# Tuning a nanobody against ribosome-binding factor A

The target is ribosome-binding factor A from Ureaplasma: MANEVRVARLESLIKDVINNALANEINDKIAKLARVTAVRLSNDLSVAKIFLDAHKRESMLKVLENVNKVSGLLRSKLAAEWTSYKVPELRFVIDETIDYANHIDELFKKIKQQEN

The starting nanobody, numbered sequentially rather than by an antibody scheme: EVQLVESGGGVVQPGGSLRLSCAASGFPLALYDMSWVRQAPGKGPEWVSSIRNSDGNTLYADSVKGRFTISRDNSKNTLYLQMNSLRPEDTALYYCARDSVGGFDPRDISGFDHSSQGTLVTVSS

This is the structural model for those sequences.
Amino acid sequence: MANEVRVARLESLIKDVINNALANEINDKIAKLARVTAVRLSNDLSVAKIFLDAHKRESMLKVLENVNKVSGLLRSKLAAEWTSYKVPELRFVIDETIDYANHIDELFKKIKQQEN
Amino acid sequence: EVQLVESGGGVVQPGGSLRLSCAASGFPLALYDMSWVRQAPGKGPEWVSSIRNSDGNTLYADSVKGRFTISRDNSKNTLYLQMNSLRPEDTALYYCARDSVGGFDPRDISGFDHSSQGTLVTVSS
């Protein structure tokens, strides 16, 4: 098992590599709209959850779909920087947690108005 | 509000087929890992099948491989389980569940953040 300091360093490496690849190294205009906001690496280092945000939350499904189309290239960019035996599988998810507090407040306001 | 509402359960003879539906509201279904879980009478919950948000890959419990098919229709925001070649041991309450975005294993039932009430499937002659 990896300790927390090593995991945090690897998560930061993944975040930097994937953000740079999205910005500078892929040709998909829709995938380039994504920004990596957080990375969570499993304890056995086999899976990395890559949390994505985009300027318009309404387009997140299309952004996620297009990032998945280039996931092999993104994993290859990570492999060039990866020093361990096994490159983690990349799994892309929407970042609900960073913007979620504002979104939840808006949803609660809508629910309360509908119940009145 | 996140809601999952399933339908399609019923009584069927061994060898028969059923299709379960799970309509999602309050979130885009395709952004999440989604699972079907079943609970036979007097037993604990058993993971049946999952579909990943990221690549659409499907996973199946060994007991249902080749007989069950998970799918989704993003335009209807609905998850499906096609169950073929049903056996008496498939008798259970079936429900759909949404995995949290923070989880790593869609087979881990403890990682689900929302689930439906369940629909009963009874396989008997």

Nothing here has been measured at the bench: the structures and all effects on binding are computed predictions.

## CDR3 and the target's strands

The first variant is G103S, in the nanobody's third binding loop, CDR3. Gly103 makes a backbone hydrogen bond to target Lys49. The substitution is expected to enhance affinity, so it joins the parent sequence, the best design so far and the basis for the next variant. Ser103 keeps the bond, while the nanobody's Val101 gains contact with target Glu96 and its Asp113 comes near that same like charge. Serine is less flexible than glycine and may steady the loop.

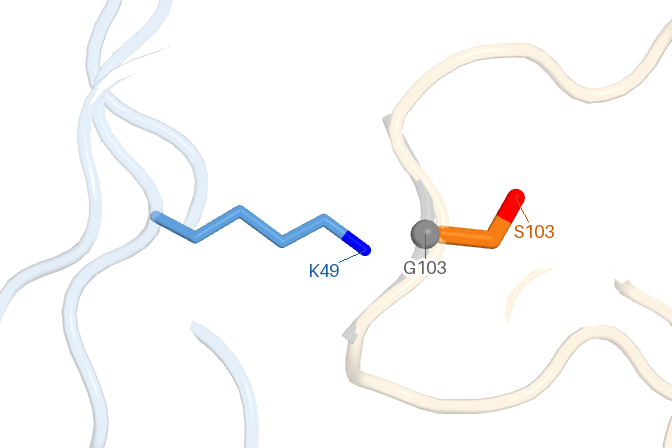
G103S beside target Lys49, with the old side chain in gray, the new one in orange and target residues in blue. Throughout, dashed lines are the polar contacts of just the one model drawn; the description keeps to bonds found in a majority of the models.

V101S replaces a valine that lies against target Phe51, Val93 and Glu96 and forms a backbone hydrogen bond to Lys49. Predicted affinity falls, and the parent sequence stands. The variant cannot be placed reliably on the target, probably because a small, polar serine covers the greasy Phe51 and Val93 poorly.

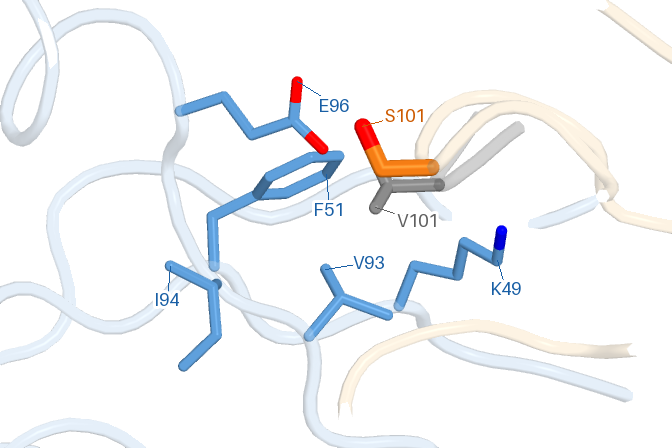
V101S with target Lys49, Phe51, Val93, Ile94 and Glu96.

F104H alters a ring that nestles among target Arg40, Leu41, Ser42, Val47 and Lys49, while its backbone bonds to Arg91. Histidine is expected to reduce affinity sharply and is not kept. No dependable binding arrangement emerges. Although aromatic, histidine is smaller and more polar than phenylalanine, and likely a poorer match for leucine, valine and the hydrocarbon stems of arginine and lysine.

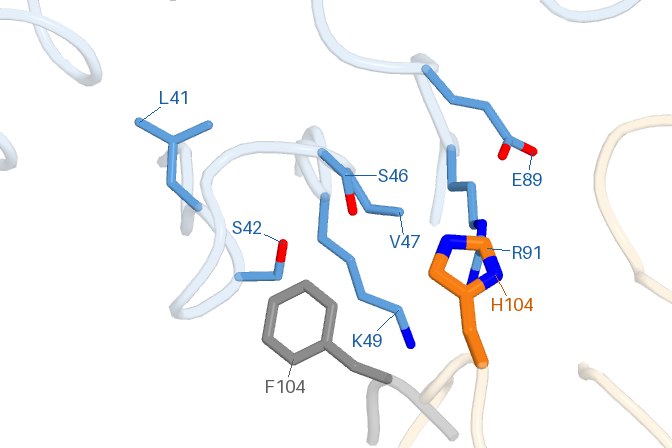
F104H laid onto the parent's pose, with target residues including Leu41, Ser42, Val47, Lys49 and Arg91.

## CDR2 and the base of CDR3

In CDR2, N53D changes an asparagine that hydrogen-bonds to the backbone of target Phe92. A large loss of affinity is expected, so Asn53 stays. The model finds no convincing placement for the variant. Aspartate has nearly the same shape, but it is charged and its side chain cannot donate a hydrogen bond, which may be what the target's backbone requires.

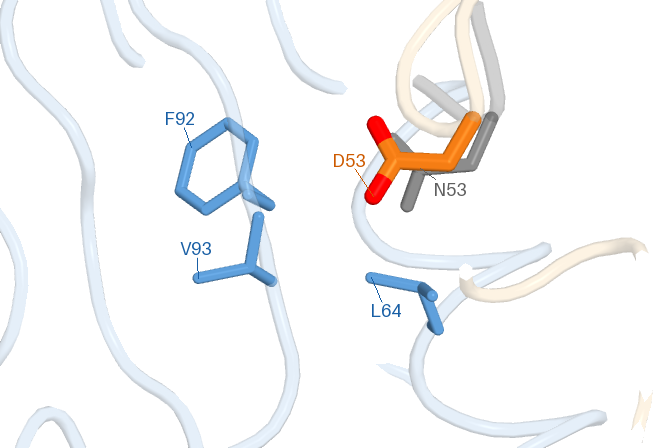
N53D overlaid on the parent's pose, near target Leu64, Phe92 and Val93.

Arg98, at the base of CDR3, forms a salt bridge with target Glu96, and R98I swaps it for a branched hydrocarbon. This is expected to reduce affinity greatly, and the variant is set aside. Its position on the target is uncertain, but the likely cost is the charge pair, which isoleucine cannot make.

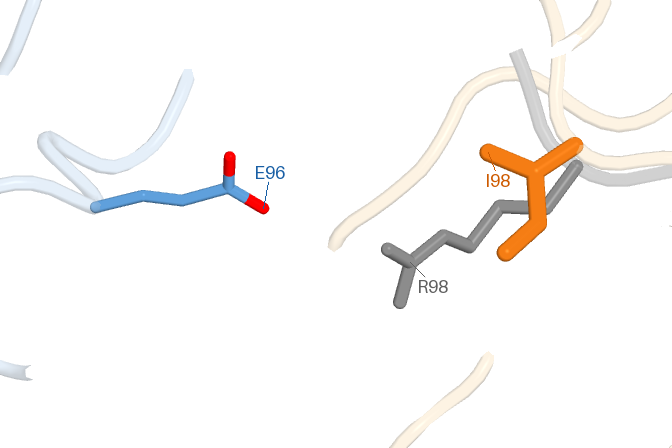
R98I superimposed on the parent's pose, opposite target Glu96.

R98N puts a polar amide in place of the same salt-bridging arginine. Expected affinity drops steeply, leaving Arg98 in the parent sequence. Again there is no trustworthy complex to inspect. Together, the two variants suggest that polarity is insufficient, and that pairing with target Glu96 takes reach and a positive charge.

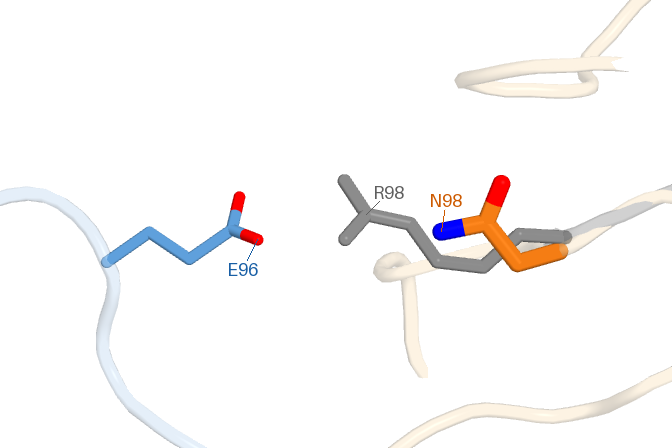
R98N and target Glu96, shown in the parent's pose.

Back in CDR2, S54Q lengthens a serine that has a backbone hydrogen bond to target Asn68. Affinity is expected to stay about the same, and Ser54 is retained. Gln54 preserves that bond, leans on Asn68, and adds hydrogen bonds to target Ser71 and the backbone of Leu90. These additions may only repay the cost of taking a flexible, polar side chain out of water and holding it still.

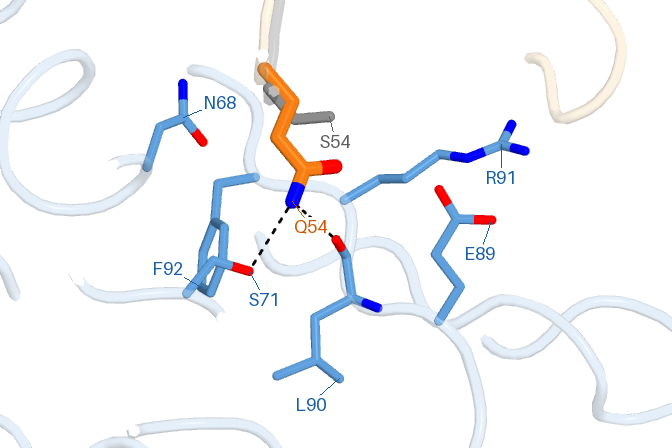
S54Q among target residues including Asn68, Ser71 and Leu90.

## CDR3 beside the target's Phe51

G102Y places a large aromatic residue where glycine only grazes target Lys49. It is expected to enhance affinity and is carried forward alongside G103S. Tyr102 rests against target Arg40 and Phe51. A tyrosine ring suits both a positively charged neighbor and an aromatic one, so it probably helps by covering surface that glycine leaves bare.

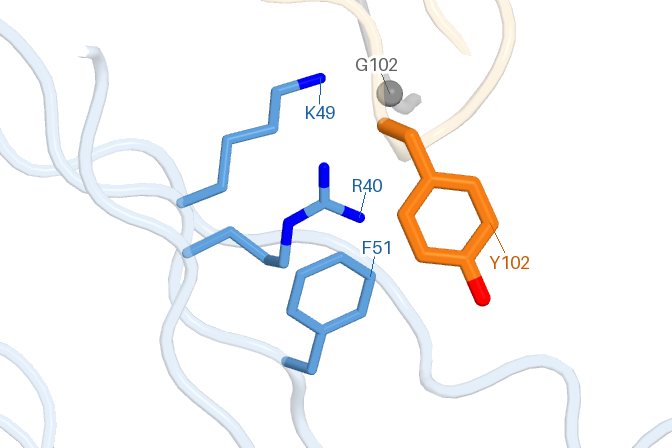
G102Y with target Arg40, Lys49 and Phe51.

Next door, V101G removes the side chain that touches target Phe51, Val93 and Glu96. The prediction is for reduced affinity, so valine remains. Gly101 keeps the backbone bond to target Lys49, but the nanobody shifts. Its Tyr102 loses contact with target Phe51 while gaining a backbone bond to Arg40, and its Phe104 loses the bond to target Arg91. Valine thus appears to position its neighbors as well as supply packing.

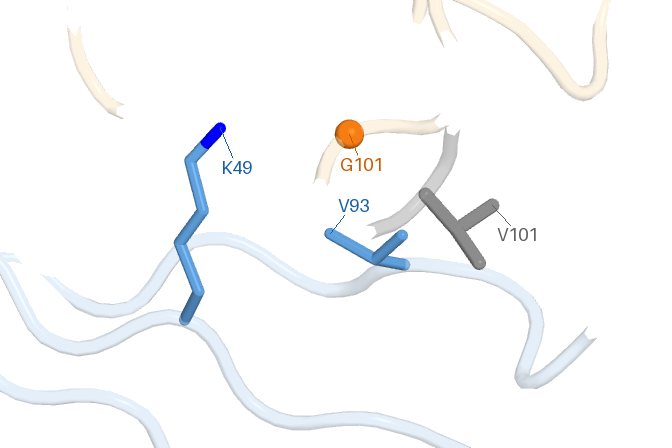
V101G near target Lys49 and Val93, with the parent nanobody laid onto the variant's pose.

## CDR1 and CDR2 along the helical face

A30G trims the methyl group from a CDR1 alanine that just brushes target Leu61. Enhanced affinity is expected, and Gly30 enters the parent sequence. The glycine itself only skims target Leu61 and Leu64, but the nanobody's Leu31 now meets target Met60, and its Asn53 meets target Leu64. The benefit is probably indirect, with a smaller, more pliable residue letting both loops settle against the helix.

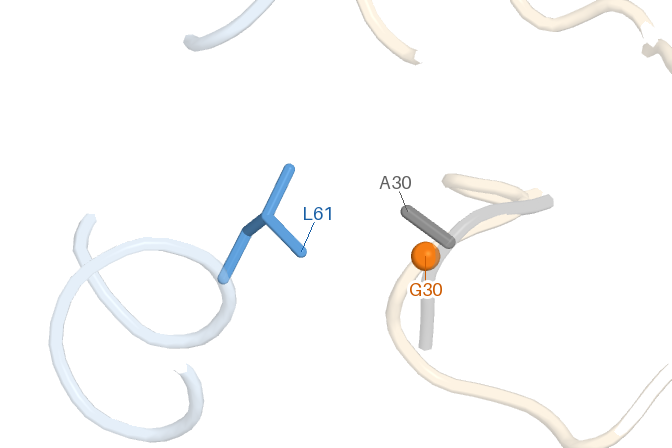
A30G next to target Leu61.

P28I replaces a nearby proline that has no consistent contact with the target. Predicted affinity is essentially unchanged, and the substitution is not adopted. Ile28 makes glancing contact with target Leu61, which the nanobody's Asn74 now also touches. The position may be too peripheral for a hydrophobic side chain to bury much surface.

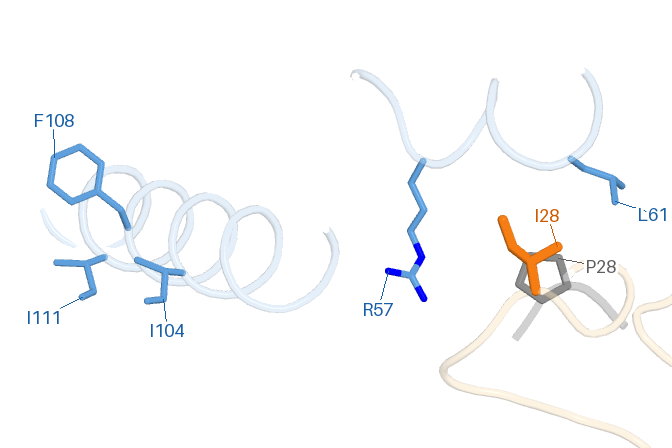
P28I with target Arg57, Leu61, Ile104, Phe108 and Ile111.

In CDR2, D55L exchanges an aspartate lying against target Asn68 for an uncharged residue of similar shape. The variant is expected to enhance affinity and becomes the parent sequence. Leu55 touches the same Asn68, while the nanobody's Leu31 picks up contact with target Ile94. The local contacts do not explain the gain, though leucine may be easier than a charged group to shield from water.

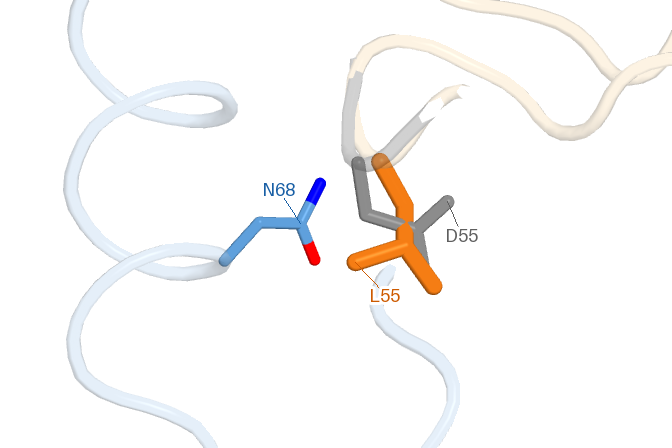
D55L beside target Asn68.

By now, the nanobody's Asn53 sits against target Leu64 and hydrogen-bonds to both Asn68 and the backbone of Phe92. N53K gives it a long, positively charged side chain. This is expected to reduce affinity severely, and asparagine is kept. The modelled complex becomes unreliable. Since lysine and aspartate both fare badly, the site seems to need a compact, neutral amide that can both donate and accept hydrogen bonds.

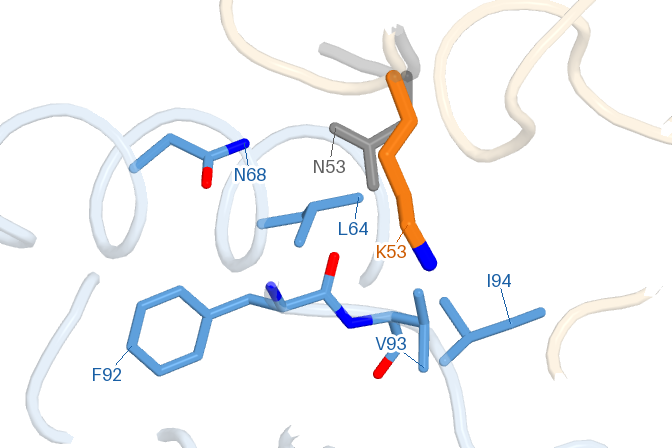
N53K laid onto the parent's pose, with target Leu64, Asn68, Phe92, Val93 and Ile94.

## CDR3 around the target's Lys49

V101P returns to the valine that contacts target Phe51, Val93 and Glu96 and bonds through the backbone to Lys49. With proline, affinity is expected to decline, so the parent sequence is unchanged. Pro101 retains all these contacts, which therefore cannot account for the loss. Its ring may strain the loop or fit the surface less closely than valine's branches.

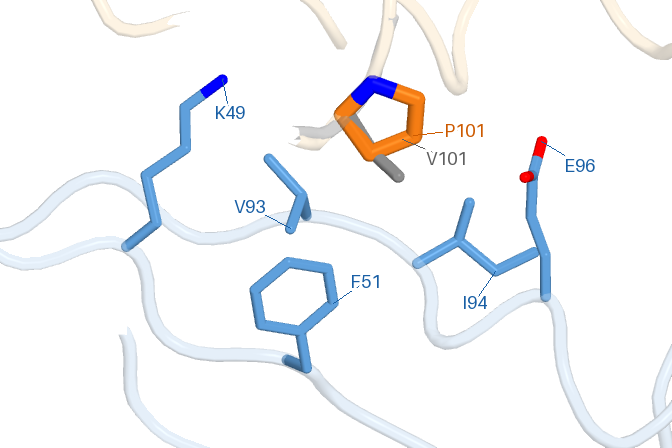
V101P with target Lys49, Phe51, Val93, Ile94 and Glu96.

F104V substitutes a small hydrophobic side chain for the ring that spans target Arg40, Leu41, Ser42, Val47 and Lys49. The expected reduction in affinity is large, and the variant is dropped. Val104 holds the backbone bond to target Arg91 but loses all of that packing, apparently because it is too short to reach.

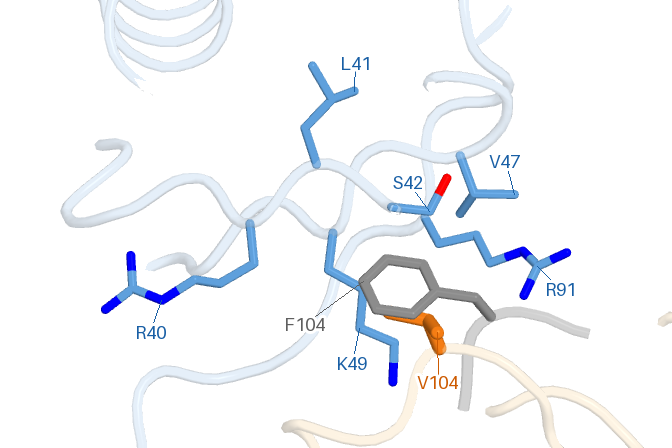
F104V with target Arg40, Leu41, Ser42, Val47, Lys49 and Arg91.

F104L offers a longer aliphatic side chain to the same patch that phenylalanine covers. It is expected to reduce affinity heavily, so Phe104 stays. Leu104 reaches only target Ser42 and Lys49, and the backbone bond to Arg91 disappears. Taken with histidine and valine, this suggests that the site needs a side chain that is at once large, flat and nonpolar.

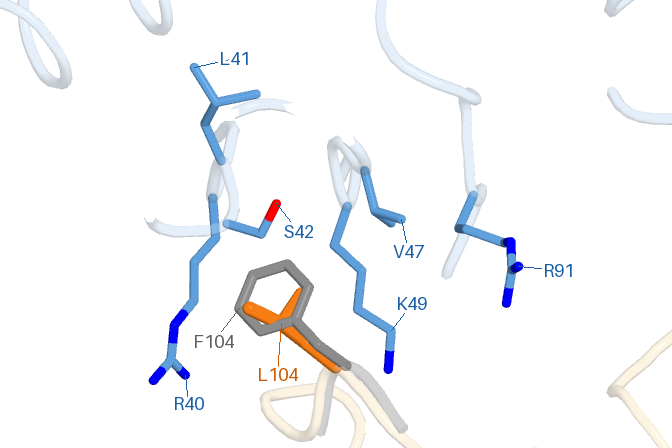
F104L with target Arg40, Leu41, Ser42, Val47, Lys49 and Arg91.

## The whole interface

The best design in the series combines A30G, D55L, G102Y and G103S. It is expected to have much higher affinity than the starting nanobody, and its interface is modelled with confidence.

Its sequence is: EVQLVESGGGVVQPGGSLRLSCAASGFPLGLYDMSWVRQAPGKGPEWVSSIRNSLGNTLYADSVKGRFTISRDNSKNTLYLQMNSLRPEDTALYYCARDSVYSFDPRDISGFDHSSQGTLVTVSS

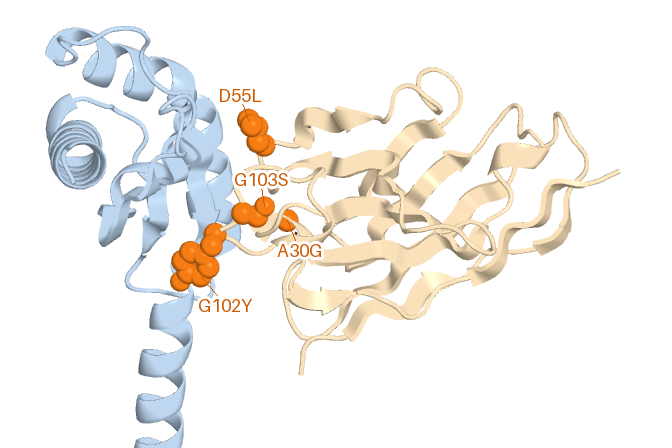
The final complex, with the target in pale blue, the nanobody in pale orange and the side chains that differ from the start as orange spheres.

The predictions favor three nanobody anchors above all. Phe104 lays a nonpolar aromatic ring on the patch around target Leu41, Val47 and Lys49. Asn53 offers a neutral amide to target Asn68 and the Phe92 backbone, and Arg98 extends a positive charge to target Glu96. Every replacement tried at these positions, however conservative, brings a large predicted loss.

Around the anchors, the predictions favor valine at nanobody position 101 and tyrosine at 102, both against target Phi51, with serine rather than glycine at 103. On the helical face, they prefer glycine at 30, beside the nanobody's hydrophobic Leu31, and leucine over aspartate at 55. The changes to avoid are a smaller side chain at 104, a charge at 53, loss of the charge at 98, and serine, glycine or proline at 101. Extra contacts from Gln54 or Ile28 bring no clear predicted benefit.